# Mutating a nanobody against a putative pterin-4-alpha-carbinolamine dehydratase

Target, a bacterial putative pterin-4-alpha-carbinolamine dehydratase: MSPLSFQELESELKQLNGWTIENGKLHRAYQFPSFVEAFGFMSSLALVSEALGHHPEWFNVYNRVTIDLTTHDAGGITSKDIEWARKANQLEQFP

Starting nanobody: EVQLVESGGGLVQAGGSLRLSCVASGIDVRKYYIAWYRQPPGNERDWVATIMGKRIEYADSVKGRFTVSRDNAKNTLYLQMNSLEPEDTATYYCWDLNNQIWGQGTLVTVSS

Modelled complex:
Amino acid sequence: MSPLSFQELESELKQLNGWTIENGKLHRAYQFPSFVEAFGFMSSLALVSEALGHHPEWFNVYNRVTIDLTTHDAGGITSKDIEWARKANQLEQFP
Amino acid sequence: EVQLVESGGGLVQAGGSLRLSCVASGIDVRKYYIAWYRQPPGNERDWVATIMGKRIEYADSVKGRFTVSRDNAKNTLYLQMNSLEPEDTATYYCWDLNNQIWGQGTLVTVSS
Repeated sequence: MSPLSFQELESELKQLNGWTIENGKLHRAYQFPSFVEAFGFMSSLALVSEALGHHPEWFNVYNRVTIDLTTHDAGGITSKDIEWARKANQLEQFP
Repeated sequence: EVQLVESGGGLVQAGGSLRLSCVASGIDVRKYYIAWYRQPPGNERDWVATIMGKRIEYADSVKGRFTVSRDNAKNTLYLQMNSLEPEDTATYYCWDLNNQIWGQGTLVTVSS
């Protein structure tokens, strides 16, 4: 799988509210009202990750979740990272 | 505050060379994707080149003639333009993908 071209990535990011590129990875930070809601979000995305066969680099402290996505074997951001981010946006219904 | 400042534009004869600089502040050029665009007179801005970590991408119209490089110590991107043609006449901009911020631009005029 090849990494997205700059123009492909630019186009995809317009449709991925809240996601940026940091350190060459697709990045987003979430803040939830509680730890339980943050953990629930991560638990739901764990199921998505297994279904997609693609897993994030992520970090949780209390109600905050920081997510980085890359396709290591491709050496960059691929459509798998984009799809994961899209699923995460679809699941963020807790504000 | 994120700022991008282009410099190095000017008048050059066809076949000549020019090096543009894009000095970034408020962001780290190593961590962010910053692209070169150009806007020919009376036309829309066109993508020219992007450095994305180890990978560099160029528009077909500039491949083999333009080279992007980065000086991490100066937090600066460069666009080395060789074998310039009159159709390369444009205002050249750098653009930060994350913040969607443009520099002020630097004018390049290529005379025949």

All structures and binding changes here came from computer prediction, with nothing measured at the bench.

## CDR2 and CDR3 along the target's N-terminal segment and strand

The first mutant put tryptophan in place of the binder's Glu57 (numbering runs sequentially along each chain). This CDR2 glutamate lay against the target's Ser5 and hydrogen-bonded to the backbone of its Phe6. Tryptophan here was predicted to weaken binding sharply, so the starting nanobody remained the working design. No reliable pose emerged, but a carboxylate suits an exposed backbone NH near the start of a helix, and an indole cannot accept that bond.

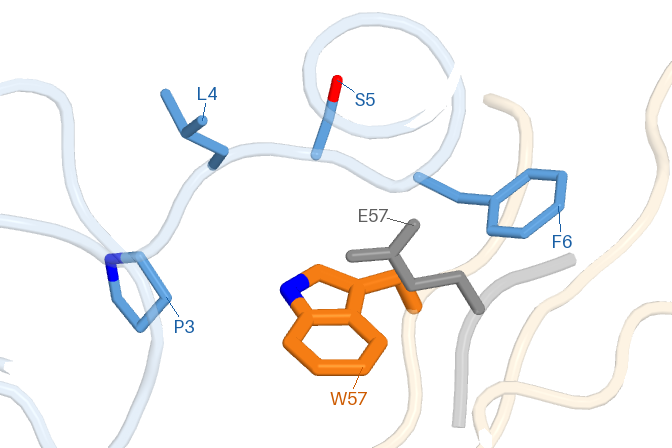
Tryptophan in place of Glu57 near target Pro3 to Phe6, with the old side chain gray, the new one orange and target residues blue. The close-ups each come from a single predicted structure, whose polar contacts are dashed; a bond that most other predictions lack is treated as absent in the text.

Next came leucine in place of Thr50, which touched the target's Phe6, and threonine in place of Asn98, a CDR3 residue that touched target Thr20 and Ile21 and hydrogen-bonded to the latter's backbone. With these, the modelled binder may well bind far less avidly. Its position became uncertain. Leucine might have crowded the ring, or threonine fallen short of the backbone.

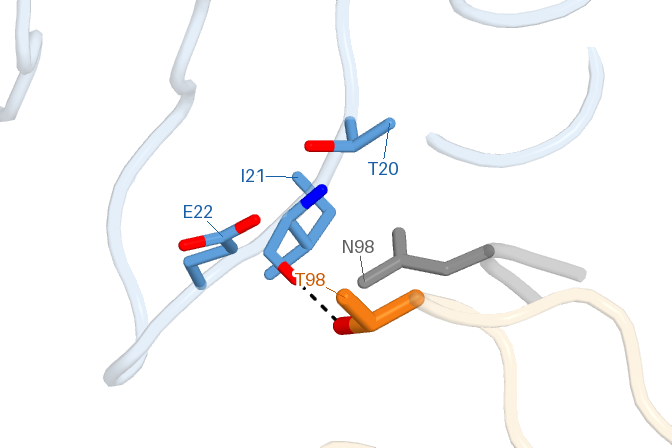
Threonine in place of Asn98, beside target Thr20, Ile21 and Glu22.

Another mutant had isoleucine in place of Lys31, tyrosine in place of Leu97 and glutamine in place of Asn98. Besides Asn98's strand contacts, this involved Lys31's packing and backbone-to-backbone bond with target Asn23, and Leu97's contacts with Phe6, Glu10 and Leu13 on the target's helix. My read of the prediction: probably a large loss in affinity. With three mutations and no trustworthy pose, I could not single out a cause.

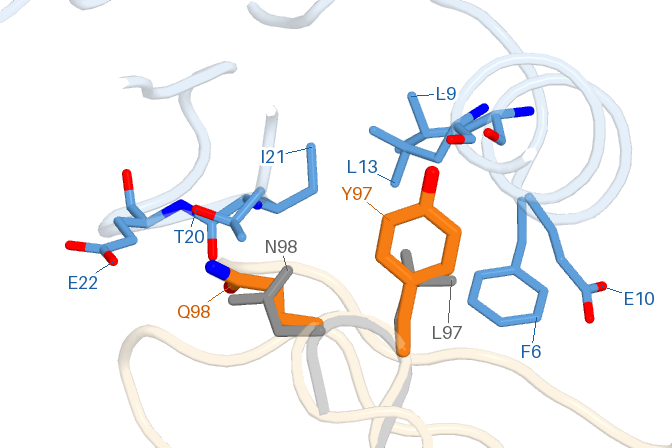
Tyrosine in place of Leu97 and glutamine in place of Asn98, laid onto the earlier pose near target Phe6, Glu10, Leu13 and Ile21.

Leucine in place of Glu57 revisited the contact with the target's Ser5 and Phe6 backbone. Predicted affinity after this mutation: greatly reduced. The model found no convincing arrangement. Leucine is much smaller than tryptophan, so the missing hydrogen-bond acceptor looked a better explanation than bulk alone.

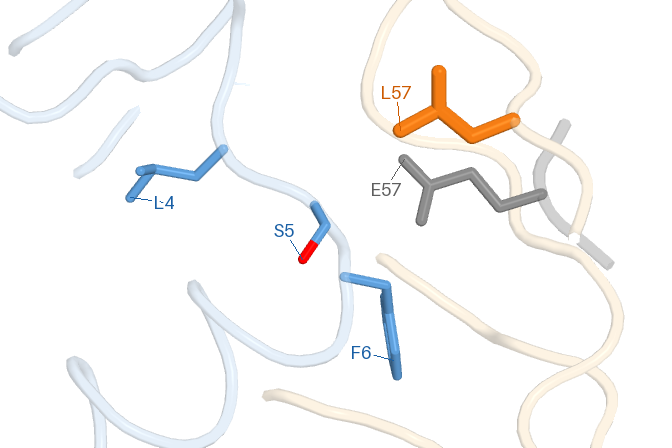
Leucine in place of Glu57, beside target Leu4, Ser5 and Phe6.

Leucine in place of Thr50 was then combined with glutamate in place of Arg55 and phenylalanine in place of Leu97. Thr50 and Leu97 both touched the target's Phe6, while Arg55 rested on its Pro3 and bonded to its Leu4 backbone. The trio was predicted to weaken binding severely, leaving no dependable pose. Glutamate cannot donate a hydrogen bond as arginine does, and the two larger side chains may have competed for space.

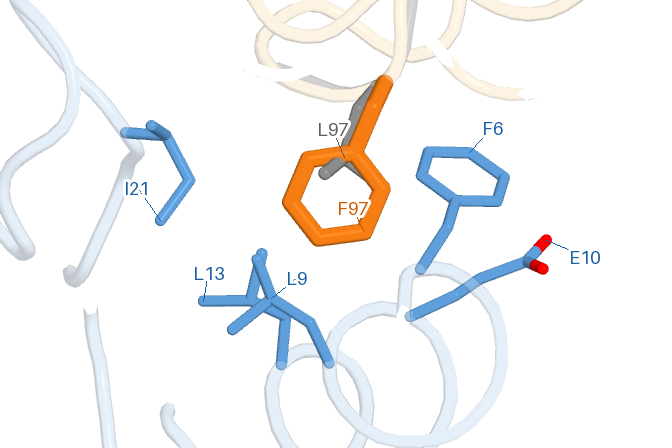
Phenylalanine in place of Leu97, overlaid on the earlier pose with target Phe6, Leu9, Glu10, Leu13 and Ile21.

With tryptophan in place of Glu57 and tyrosine in place of Leu97, both residues touching the target's helix, the binder was expected to bind much less avidly. Its placement was again unresolved. Tryptophan had done comparable damage alone, so this said little about the tyrosine.

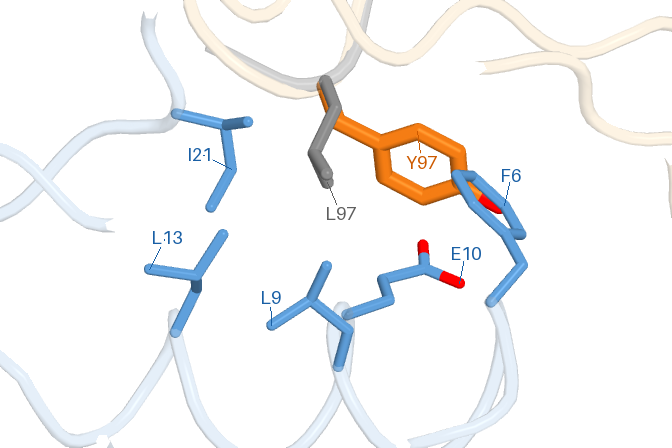
Tyrosine in place of Leu97, superimposed on the earlier pose beside target Phe6, Leu9, Glu10, Leu13 and Ile21.

## The side chains around the target's Phe6

Glutamate in place of Met52 changed a CDR2 residue that leaned on the target's Phe6. My read of the model: probably a steep drop in affinity. No new contacts could be trusted, but burying a charge against a hydrophobic surface costs it its water, and that was a likely penalty here.

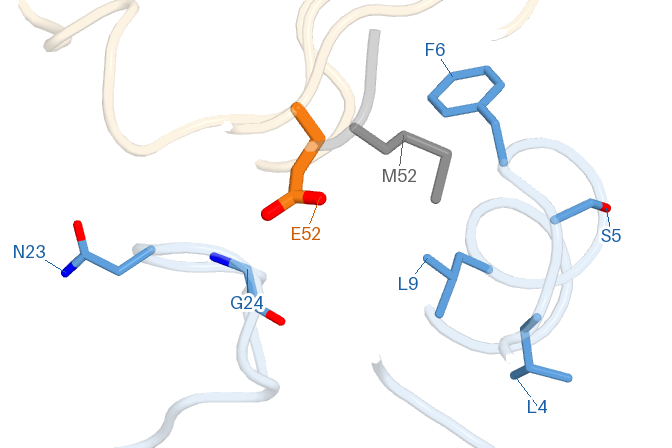
Glutamate in place of Met52, near target Phe6, Leu9, Asn23 and Gly24.

The next mutant carried threonine in place of Met52, arginine in place of Trp95 and arginine in place of Leu97. All three originals touched the target's Phe6, and the latter two also its Glu10. Computed affinity afterward: reduced, though less drastically than in the preceding mutants. The pose was too uncertain to show any salt bridge to Glu10. Stripping hydrophobic cover from Phe6 plausibly outweighed any charge attraction.

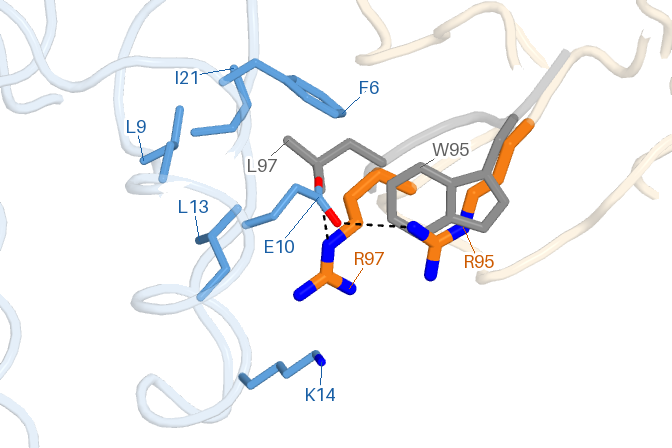
Arginine in place of both Trp95 and Leu97, with target Phe6, Glu10, Leu13 and Lys14.

Isoleucine in place of Lys31, isoleucine in place of Met52 and methionine in place of Arg55 altered the contacts with target Asn23, Phe6 and Pro3, respectively. Together they were predicted to weaken binding heavily, and the complex did not settle. Lost hydrogen bonding at 55 or poorly fitting branched side chains could have been responsible. Simply adding hydrophobicity did not appear to help.

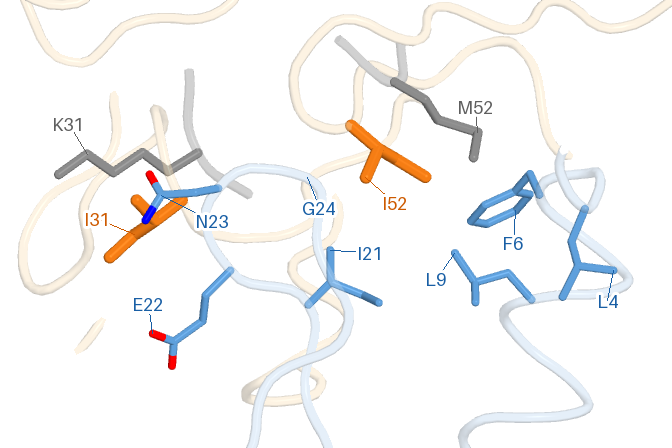
Isoleucine in place of both Lys31 and Met52, near target Phe6, Leu9, Ile21 and Asn23.

## CDR1 and its neighbors around the target's Ile21

In CDR1, one mutant had glutamate in place of Arg30, asparagine in place of Tyr32 and glycine in place of Tyr33. Arg30 had no steady partner, Tyr32 grazed the target's Glu22, and Tyr33 packed against its Leu9, Ile21 and Gly24. With these, the modelled binder may well bind more avidly, and it became the working design.

The new residues made only glancing contacts, Glu30 with target Asn23, and Asn32 and Gly33 with target Ile21. The binder's Met52 shifted from the target's Phe6 to its Leu9, while Lys31 stopped packing on target Asn23 and Glu57 on target Ser5. Removing the ring at 33 may have let the surfaces settle differently, but the contacts did not clearly explain the gain, and no mutation was tested alone.

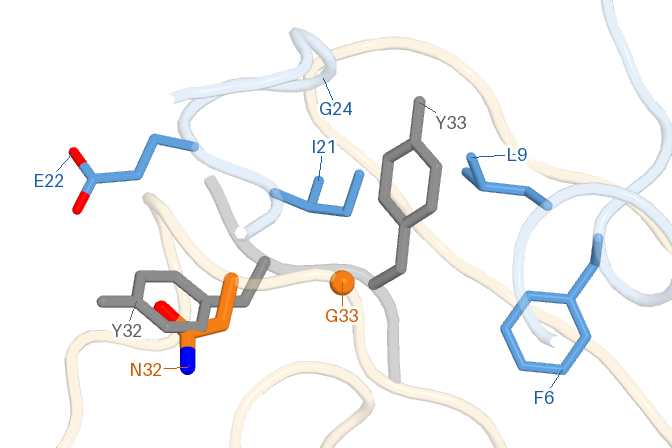
Asparagine in place of Tyr32 and glycine in place of Tyr33, with target Leu9, Ile21, Glu22 and Gly24.

Glycine in place of Met52 followed, with the methionine now lying against the target's Leu9 and Ile21. My read of the calculation: probably a major loss in affinity. No credible pose remained. Deleting the side chain presumably left a gap over those two residues. Like the glutamate result, this suggested a need for nonpolar bulk.

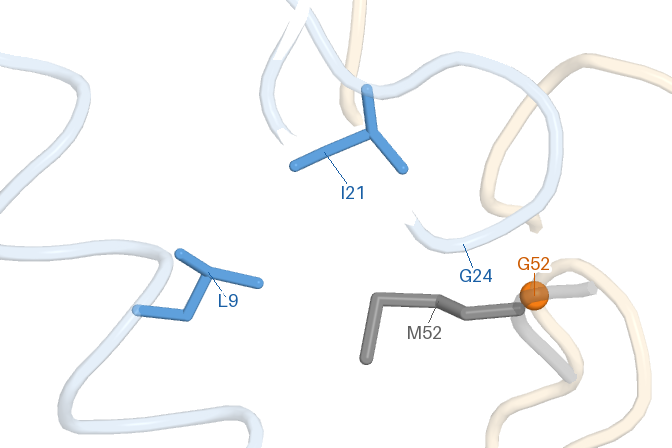
Glycine in place of Met52, laid onto the earlier pose beside target Leu9, Ile21 and Gly24.

Valine in place of Leu97 shortened a side chain that by then touched the target's Phe6, Glu10, Leu13 and Ile21. Predicted affinity after the mutation: improved, and valine joined the working design. It kept only the Phe6 contact, while the binder's Glu57 regained its packing on target Ser5. Leucine may have been a little too large for the binder to seat well. That would fit the poor showing of tyrosine, phenylalanine and arginine here, although those never came alone.

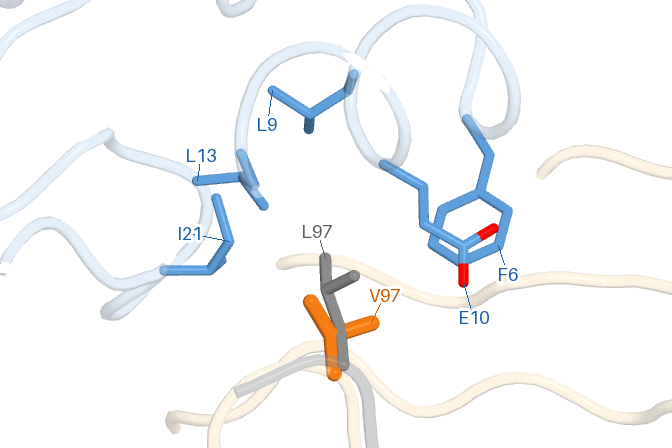
Valine in place of Leu97, with target Phe6, Leu9, Glu10, Leu13 and Ile21.

Glutamate in place of Asn98 changed the residue that touched the target's Thr20 and bonded to its Ile21 backbone. It was predicted to weaken binding drastically, with no well-defined pose. Asparagine's short amide can both donate and accept hydrogen bonds, whereas glutamate is longer, only accepts, and would bring a negative charge near the target's Glu22. A need for that exact amide would also fit the threonine and glutamine mutants.

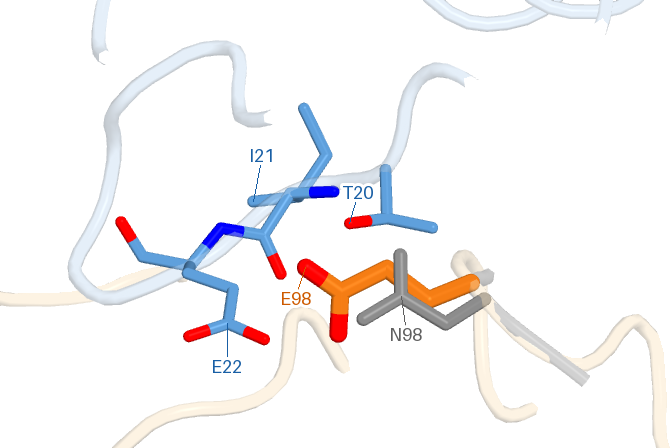
Glutamate in place of Asn98, overlaid on the earlier pose with target Thr20, Ile21 and Glu22.

Then came isoleucine in place of Lys31, aspartate in place of Asn32 and glycine in place of Asn98. Lys31 held the backbone bond to target Asn23, Asn32 brushed target Ile21, and Asn98 bonded to that residue's backbone. With this set, the binder was expected to bind far less avidly. The model could not place it with confidence. Losing the Asn98 amide was a plausible cause, though the CDR1 mutations may have contributed.

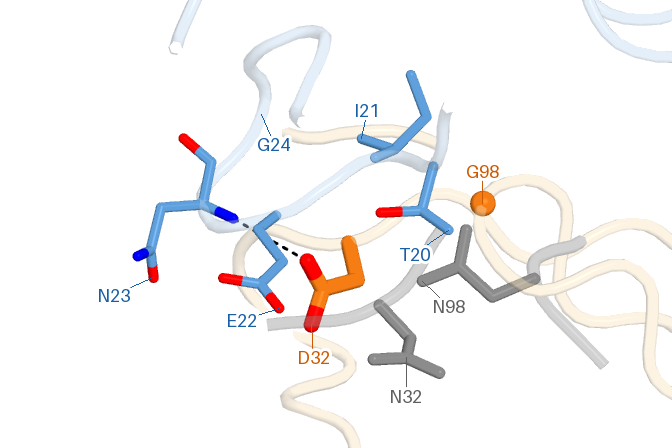
Aspartate in place of Asn32 and glycine in place of Asn98, along target Thr20 to Gly24.

Proline in place of Ala35, which touched the target's Phe6, was paired with lysine in place of Met52, which covered its Leu9 and Ile21. My read of the prediction: probably much lower affinity. There was no firm pose to inspect. Proline could have distorted the binder's strand, and lysine would have put another charge on a hydrophobic patch.

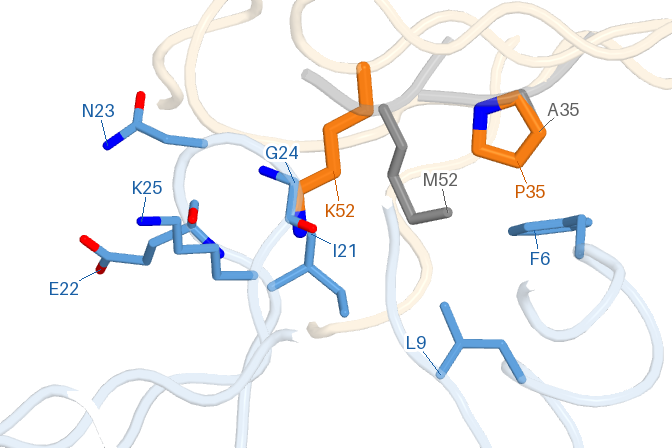
Proline in place of Ala35 and lysine in place of Met52, superimposed on the earlier pose near target Phe6, Leu9 and Ile21.

## The target's Ser5 and its Ile21 to Asn23 stretch

One mutant combined lysine in place of Asn32, isoleucine in place of Gly33 and aspartate in place of Glu57. The first two originals only skimmed the target's Ile21, while Glu57 contacted its Ser5 and Phe6 backbone. Modelled affinity afterward: sharply reduced, with the pose left in doubt. Aspartate kept the charge but may have lacked the reach, and isoleucine may have refilled the space that tyrosine had vacated.

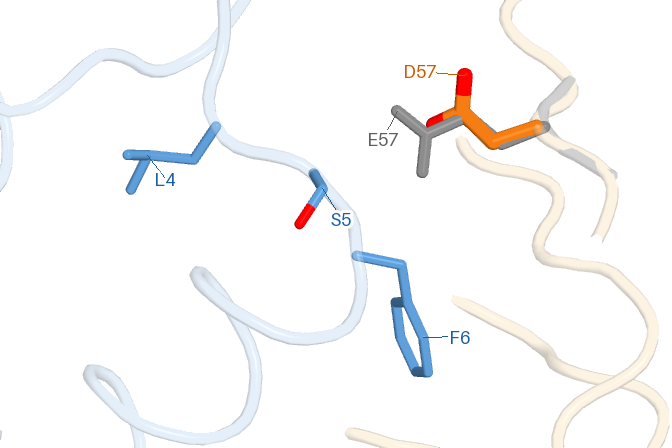
Aspartate in place of Glu57, laid onto the earlier pose beside target Leu4, Ser5 and Phe6.

Serine in place of Glu57 tested that same contact with the target's Ser5 and Phe6 by itself. It was predicted to weaken binding greatly and gave no reliable complex. Serine can hydrogen-bond, but it is short and uncharged. Taken with tryptophan, leucine and aspartate, it suggested that the site wanted a carboxylate at glutamate's length.

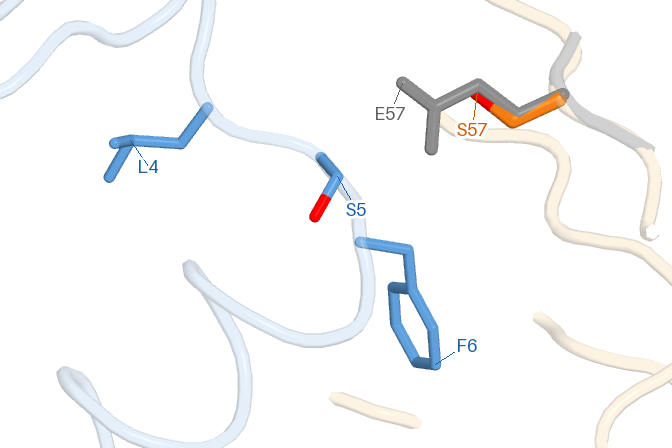
Serine in place of Glu57, overlaid on the earlier pose with target Leu4, Ser5 and Phe6.

Arginine in place of Lys31 came with alanine in place of Gly33. Lysine had contributed only its backbone bond to target Asn23, and glycine had scarcely reached target Ile21. With both, the modelled binder may well bind more avidly, and the pair entered the working design. Arg31 kept the backbone bond and lay against the target's Glu22, while Ala33 packed on its Ile21. A methyl group could have filled a small gap without tyrosine's bulk, and arginine's charge might have suited the glutamate.

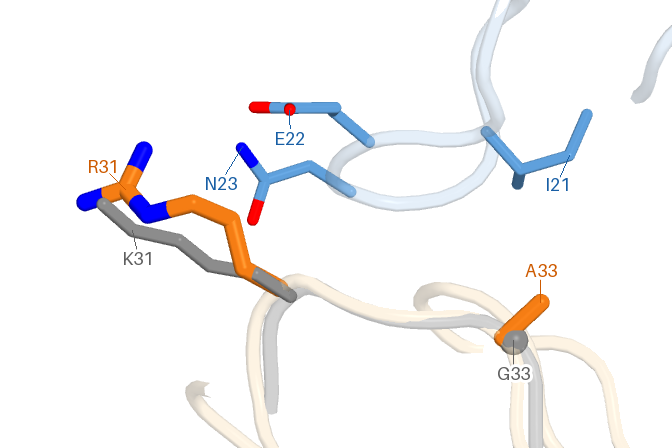
Arginine in place of Lys31 and alanine in place of Gly33, with target Ile21, Glu22 and Asn23.

Serine in place of Arg31 changed the residue touching the target's Glu22 and bonding to its Asn23. My read of the model: probably no real difference in affinity, so the working design kept arginine. Serine lost the Glu22 contact but retained the backbone bond. The arginine side chain therefore seemed dispensable, which pointed indirectly to Ala33 as the source of the previous gain.

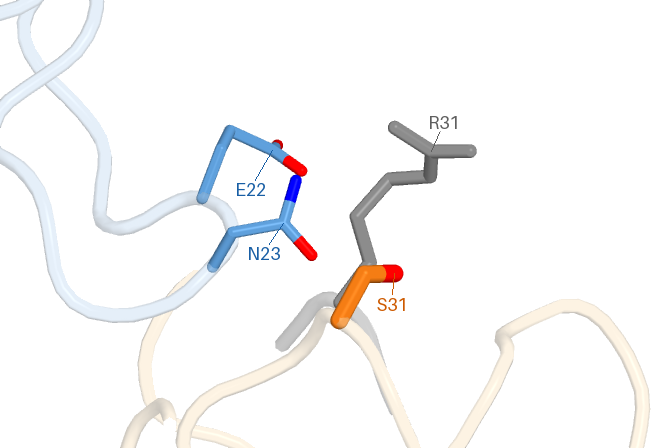
Serine in place of Arg31, beside target Glu22 and Asn23.

## The interface as a whole

The best design overall carried Glu30, Arg31, Asn32, Ala33 and Val97. It was predicted to bind far better than the starting nanobody, although its modelled interface was only moderately confident.

Final sequence: EVQLVESGGGLVQAGGSLRLSCVASGIDVERNAIAWYRQPPGNERDWVATIMGKRIEYADSVKGRFTVSRDNAKNTLYLQMNSLEPEDTATYYCWDVNNQIWGQGTLVTVSS

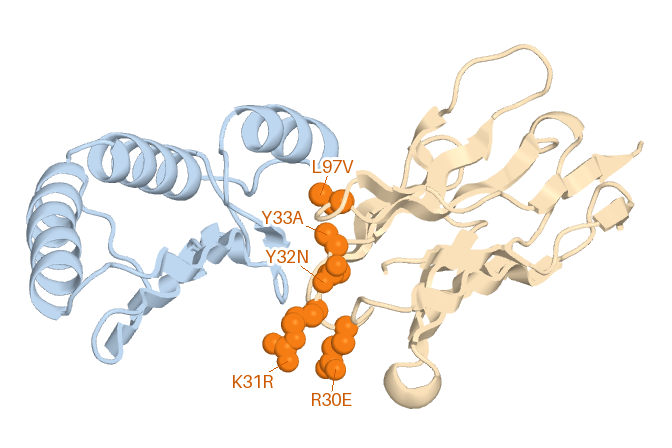
The whole final complex, with the target pale blue, the binder pale orange and the side chains that differ from the start as orange spheres.

The predictions favored a snug, largely nonpolar enclosure for the target's Phe6, built from the binder's Ala35, Tyr37, Trp47, Thr50 and Val97, with Trp95 hydrogen-bonding to target Glu10 and Arg55 resting on target Pro3. Of these positions, only 97 was mutated alone, and valine beat leucine. Over the target's Leu9 and Ile21, the favored arrangement was methionine at binder position 52 beside a small residue, such as alanine, at 33.

The models also favored keeping three hydrogen bonds to the target's backbone: binder Glu57 to Phe6, binder Asn98 to Ile21, and the main chain of binder residue 31 to Asn23. No replacement tried at 57 or 98 held up. Position 31 accepted lysine, arginine or serine, while isoleucine appeared only in combinations that fared badly.

The things to avoid, going by these predictions, were charge or an empty space at 52, any swap of Glu57 or Asn98 and, less certainly, bulky side chains at 33 and 97.